The surface that this binder covered on its target, a cupin from Streptomyces, consisted mostly of loops. It took in a short strand near the N-terminus with its flanking residues, a proline and a histidine further along the chain, and a long stretch near the C-terminus.

Target sequence: MNIINPSEDRTIKTASAVMYGLAAPSQGSEQVATWKVSVIDGGESPVHVIDKDQIWMPIAGSFEFTVDGETEQISAGQALVVPAGSVRQFRSTGQPLEALVAMQAGALVSIPGTEGANPIPWAV

Starting minibinder, 63 residues: MKYKSNEELLADLQKMSKEMPQEEFEERAVKAVEDFGKEKLNGELRVFLYFFLSDKKIRRLFR

Modelled complex:
């Protein structure tokens, strides 16, 4: 049994959000990574692709998620599956959003039209 | 002061993103990338920039 607390070295600020790493291979979860995300008011992610499924579970607020050209609003109490390989972008709908995210460990992120793929730093 | 590799530049940008306010980080990041040469950026560094810089700065770098 391994209880994981958020820590400063696994908390990563991006331009649109703060990512609080939770479960990950570095924390003894070899197959699944999880984190909490806090999206700033008006925050918008880049358009990007991830090679593993993600499950987004809002716990506060609401946001828009565009997946392969289709946009839906999702709010606390719902879960969203963002399929591997989909082109996605999320944005805040004017209120702070907090969500829990689960994903297969070892996923890579890329930007359409740009070569290269990265590990997700808060999920390693 | 000059970065010899994508690895050195990425490490320094990651450090700066943690140590200073977003606006200051973005200004220093754009300057550092321009000095290094945007044609030399590998995919890892480009993906980092897309997530850690505002859309305005990304458009300025990669217009």
């Amino acid at each position: 049994m391994n209880i994981i607390n958020p820590s400063e070295d696994r908390t990563i600020k991006t331009a649109s959000a703060v990512m609080y790493g939770l479960a990950a291979p570095s924390q003894g979860s070899e197959q699944v990574a999880t984190w909490k995300v806090s999206v700033i008011d008006g925050g918008e992610s880049p358009v990007h692709v991830i090679d593993k499924d993600q499950i987004w579970m809002p716990i506060a607020g609401s946001f828009e998620f565009t997946v392969d050209g289709e946009t839906e609003q999702i709010s606390a109490g719902q879960a969203l599956v963002v399929p591997a390989g989909s082109v996605r972008q999320f944005r805040s709908t004017g209120q702070p959003l907090e969500a829990l995210v689960a994903m297969q460990a070892g996923a890579l992120v890329s930007i359409p039209g740009t070569e290269g793929a990265n590990p997700i730093p808060w999920a390693v | 002061m000059k970065y010899k590799s994508n690895e050195e530049l990425l490490a320094d940008l990651q450090k700066m993103s943690k140590e200073m306010p977003q606006e200051e980080f973005e200004e220093r990041a754009v300057k550092a990338v321009e000095d290094f040469g945007k044609e030399k950026l590998n995919g890892e560094l480009r993906v980092f920039l897309y997530f850690f810089l505002s859309d305005k700065k990304i458009r300025r770098l990669f217009r």

Every structure and binding effect described here was computed rather than measured. Each candidate was made from, and compared with, the template, meaning the best design up to that point.

## Candidate 1: K18→M

It would seem that K18→M left predicted affinity far higher. In binder helix 1, the lysine had only grazed target D9, and the methionine lay just as lightly against target E8 and T11. Binder V47 also gained contact with target G116, but these small changes hardly explained so large an effect. The candidate became the template.

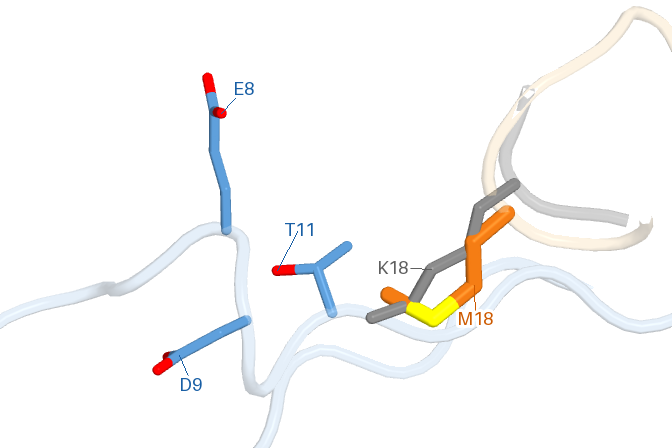
K18→M beside target E8, D9 and T11, with the old side chain in gray, the new one in orange and target residues in blue. Dashes in these pictures mark polar contacts in a single prediction; the discussion ignores those that don't recur across predictions.

## Candidate 2: F52→E

The best guess from the prediction was that F52→E greatly weakened binding. The helix 3 phenylalanine had rested on target I12, K13 and T14. Glutamate kept T14 and hydrogen-bonded to the target A15 backbone, but the binder sat differently. One polar bond was probably a poor exchange for a ring covering the strand, and the template stood.

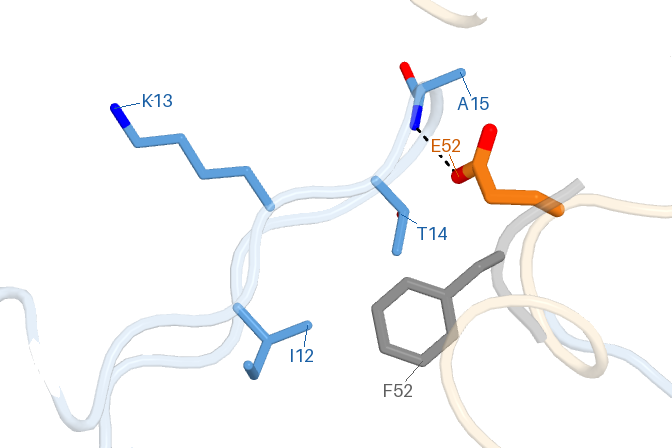
F52→E with target I12, K13, T14 and A15.

## Candidate 3: V47→M/Y50→H/F52→M

Set against the template, V47→M/Y50→H/F52→M proved inferior in modelled binding. Along helix 3, M47 traded target I111 and G116 for V109 while keeping N118, H50 stayed on target I111, and M52 only skimmed target K13, T14 and A15. Contacts also shifted elsewhere, including a lost backbone hydrogen bond from binder M20 to target K13. No single mutation could be blamed, and none was kept.

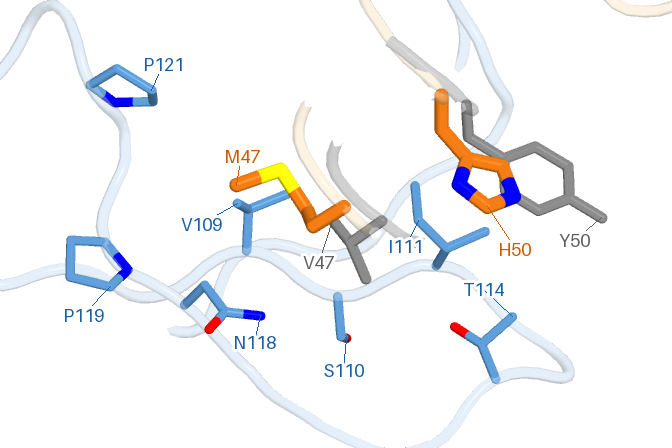
V47→M and Y50→H among target residues including V109, I111, T114 and N118.

## Candidate 4: M18→K/G43→S/F48→M

The binder bearing M18→K/G43→S/F48→M was predicted to hold the target better than the template did. The restored lysine now formed a salt bridge with target E8 and hydrogen bonds to the backbones of E8 and T11. In helix 3, where G43 and F48 had made only glancing contact, S43 hydrogen-bonded to target N118 and M48 settled against target P121. Binder S17 and Q22 also gained hydrogen bonds to target K13. The credit could not be divided, and all three mutations entered the template.

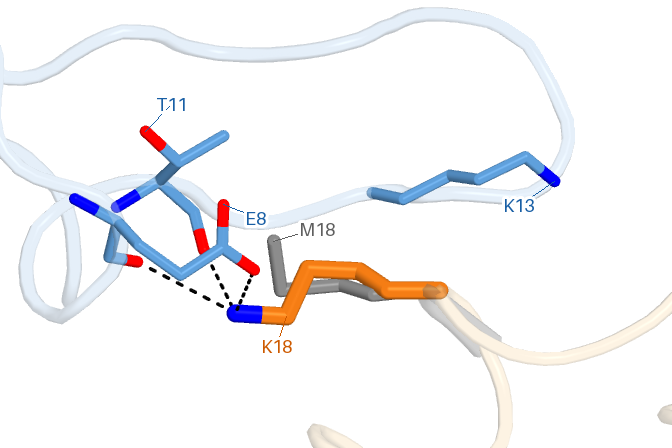
M18→K near target E8, T11 and K13, with the old binder laid onto the new pose.

## Candidate 5: K18→Y

Here is what K18→Y did to this binder: it lowered computed affinity. Tyrosine leaned on target T11 but gave up the lysine's hydrogen bonds and its salt bridge to target E8. Those bonds seemed worth having in this template, although lysine had not made them in the starting design. K18 stayed.

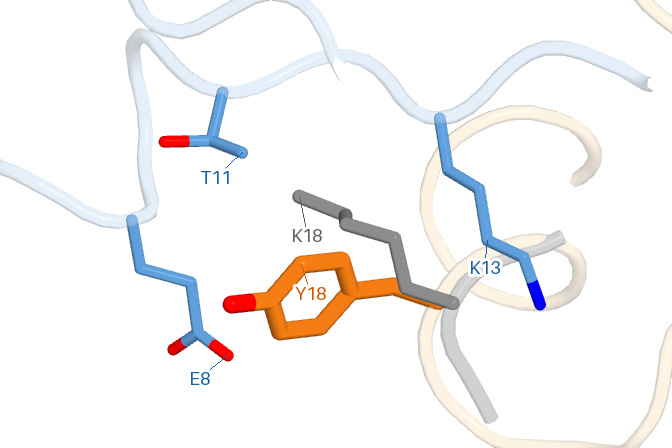
K18→Y with target E8, T11 and K13.

## Candidate 6: F52→E

The verdict on F52→E in the newer template was that it seemed to hurt predicted binding severely. Here the phenylalanine only brushed target I12, K13 and A15, yet with glutamate the binder could not be placed reliably. Such light contacts did not explain the loss, though a carboxylate may have been costly to shield from water. F52 was retained.

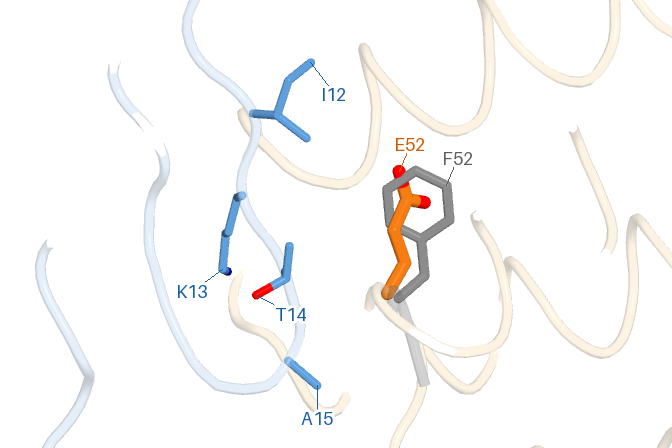
F52→E beside target I12, K13, T14 and A15.

## Candidate 7: K18→E

K18→E appeared to leave modelled affinity much lower. Glutamate scarcely reached target E8 and T11, to which lysine had bonded, and binder S17 and Q22 lost their side-chain hydrogen bonds to target K13. Repulsion from E8 plausibly made an acid more damaging than tyrosine had been. The mutation was dropped.

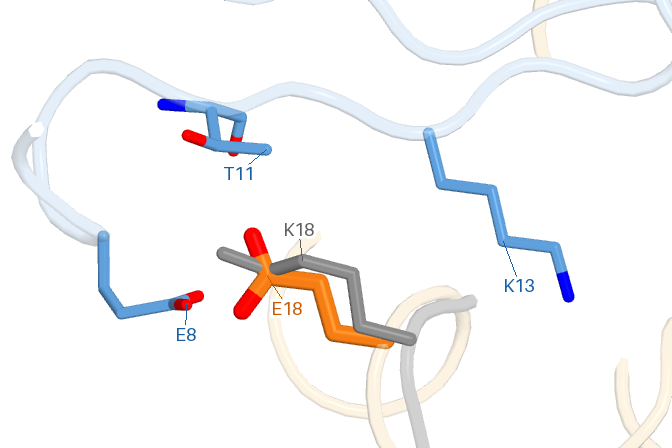
K18→E with target E8, T11 and K13.

## Candidate 8: L53→R

The expectation from the calculation was that L53→R sharply weakened binding. The leucine, in the loop after helix 3, had made only marginal contact with target A15, and arginine left no dependable arrangement of the complex. The contacts offered little explanation, although the leucine may have supported the binder's own fold. It remained in the template.

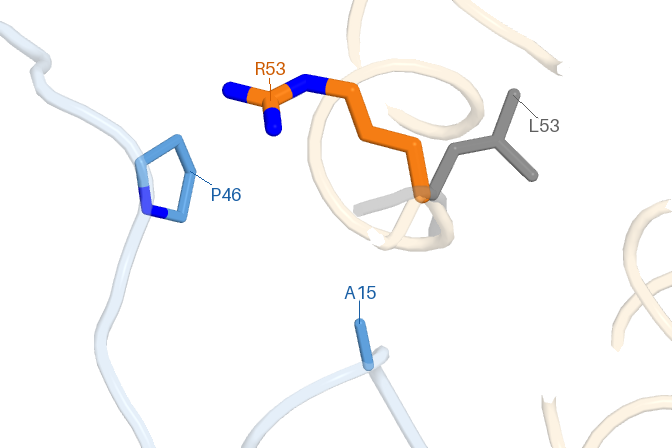
L53→R near target A15 and P46.

## Candidate 9: F51→D

Compared with the template, the F51→D variant was far inferior in predicted binding. This helix 3 phenylalanine had nestled among target T14, P46, H48 and V109, while its backbone hydrogen-bonded to that of target A15. With aspartate, the binder's position became uncertain. A short, charged side chain presumably could not fill this largely nonpolar site, and F51 was kept.

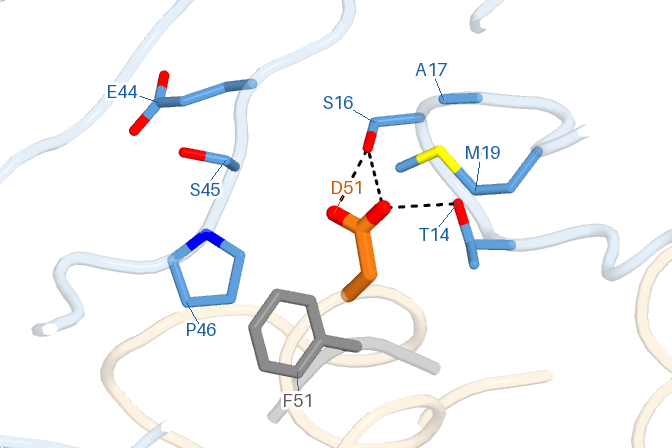
F51→D among target residues including T14, S16, S45 and P46.

## Candidate 10: Q22→L/Y50→Q/F51→Y

The binder carrying Q22→L/Y50→Q/F51→Y was computed to stick far worse than the template. In helix 2, L22 kept contact with target A15 but lost the hydrogen bond to K13. Q50 still met target P46 and I111 but no longer bonded to T14's distant neighbour in the interface, T114. Y51 preserved the backbone bond to target A15 while exchanging H48 and V109 for W122. Any of these losses could have contributed, and the set was discarded.

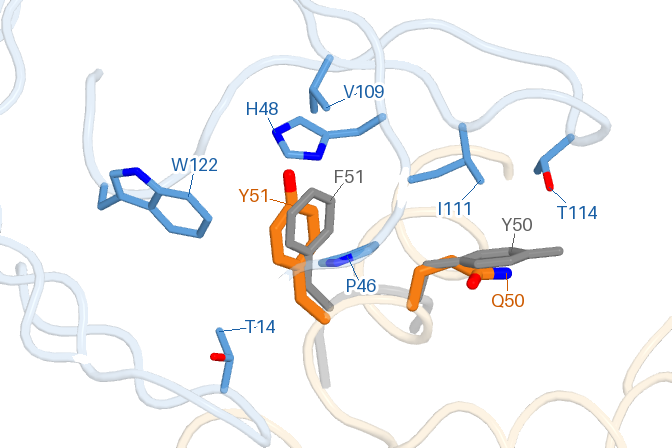
F51→Y and Y50→Q with target T14, P46, H48, V109, I111, T114 and W122.

## Candidate 11: Y50→M

What Y50→M did was lower predicted affinity. Tyrosine had lain against target P46 and I111 and hydrogen-bonded to T114, whereas methionine held only I111. Binder R46 also lost touch with target T114. The flexible chain apparently covered less of this surface than the phenol ring, so Y50 stayed.

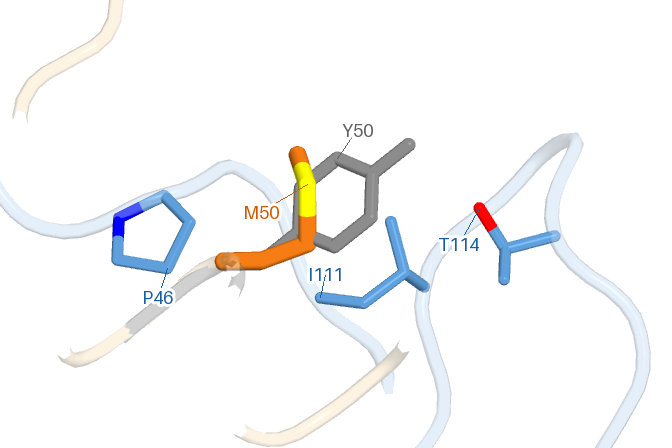
Y50→M beside target P46, I111 and T114.

## Candidate 12: V47→M

The assessment of V47→M alone was that it seemed to help modelled binding. Valine had contacted target I111, while the longer methionine reached V109 and N118. That reach apparently outweighed changes at binder Y50, which lost target P46 and now rested on T114 without a hydrogen bond. The mutation joined the template, showing that one member of a losing set, as in candidate 3, could help in another setting.

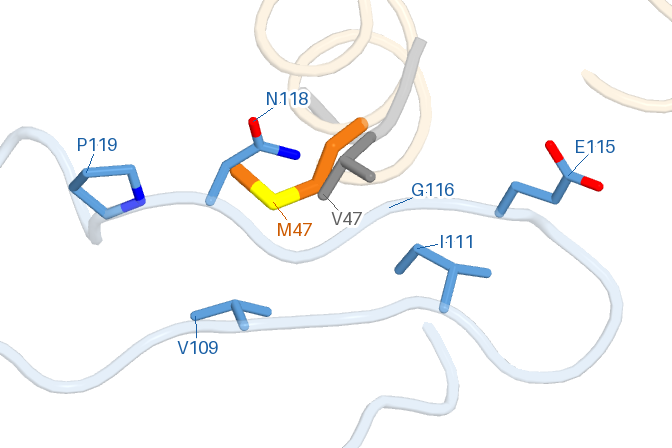
V47→M among target residues including V109, I111, G116 and N118.

## Candidate 13: Q14→L/M48→T/F52→M

It would seem that Q14→L/M48→T/F52→M left computed affinity far lower. In helix 1, L14 sat more closely on target I12 than glutamine had. However, the shorter T48 nearly lost target P121, and M52, like the phenylalanine before it, met the target only lightly. Binder S17 also lost its bond to target K13, and binder F51 its contact with target W122. The effects could not be separated, and the template was unchanged.

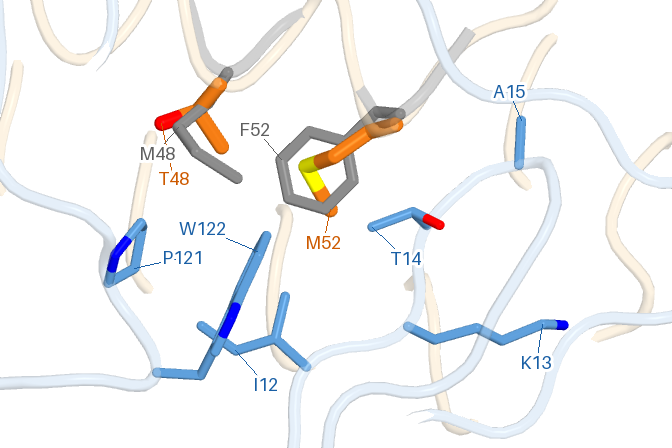
F52→M and M48→T with target I12, K13, T14, A15, P121 and W122.

## Candidate 14: E44→K

The best guess was that E44→K left predicted binding about the same. The helix 3 glutamate had lain against target N118 and bonded to it through its own backbone, whereas lysine only grazed it. The tolerance of a reversed charge suggested that this side chain contributed little. The template kept E44.

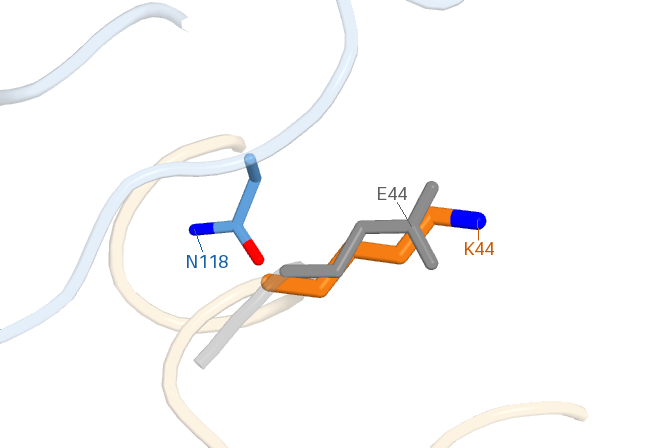
E44→K beside target N118.

## Candidate 15: Y50→L

Weighed against the template, Y50→L came out inferior in computed binding. Leucine preserved the tyrosine's contact with target I111 but not that with T114. As with methionine, a nonpolar side chain alone seemed insufficient to span both, and the mutation was set aside.

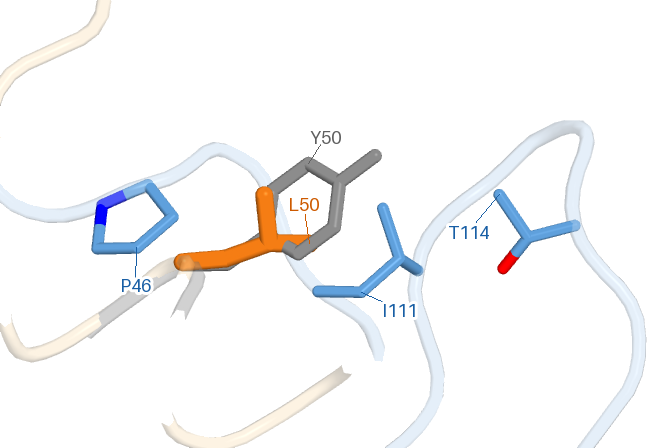
Y50→L with target P46, I111 and T114.

## Candidate 16: M47→W

The binder bearing M47→W was predicted to grip the target far less well than the template. Tryptophan kept target N118 but lay on I111 in place of V109. Since methionine had also outperformed valine, the site probably suited a slender, flexible chain more than sheer bulk. M47 was retained.

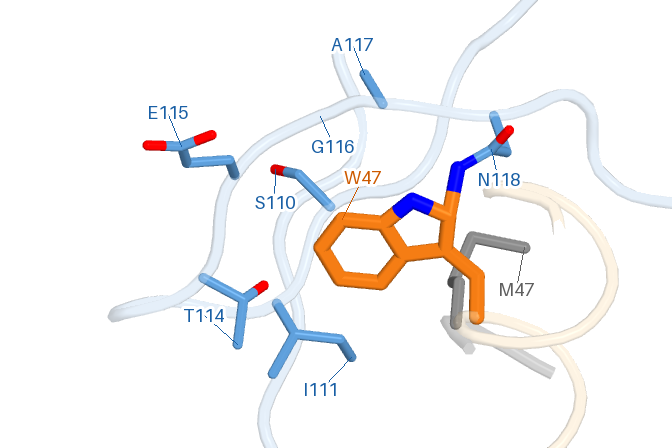
M47→W among target residues including I111, T114, G116 and N118.

## What the predictions favored

The best design was candidate 12, which differed from the start by G43→S/V47→M/F48→M and ranked far above it in predicted binding, with a confidently modelled interface.

Final sequence: MKYKSNEELLADLQKMSKEMPQEEFEERAVKAVEDFGKEKLNSELRMMLYFFLSDKKIRRLFR

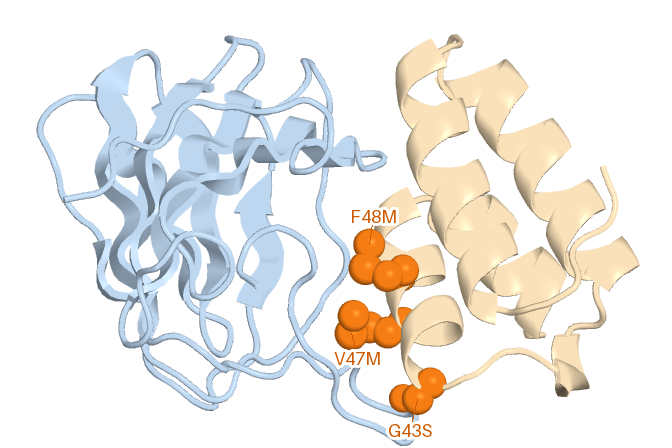
The whole final complex, with the target in pale blue, the binder in pale orange and side chains that differ from the start as orange spheres.

The predictions favored a largely nonpolar face on binder helix 3. At its centre, F51 sat among target T14, P46, H48, V109 and W122, with a backbone hydrogen bond to A15. Around it, the preferred residues were tyrosine at 50 to span target I111 and T114, methionine at 47 to reach target V109 and N118, phenylalanine at 52 and leucine at 53. Binder M48 on target P121 and binder S43 bonded to target N118 belonged to a favorable set, though neither was tested alone.

Polar contacts held the target's N-terminal segment, with binder S17 and Q22 bonding to target K13 and binder K18 pairing with target E8. The preference at 18 depended on context: methionine far surpassed a lysine that made no bonds, while a lysine in the salt bridge surpassed tyrosine and glutamate.

The predictions argued against acids at binder positions 18, 51 and 52, arginine at 53, tryptophan at 47, and methionine or leucine at 50. Binder position 44, by contrast, accepted either charge.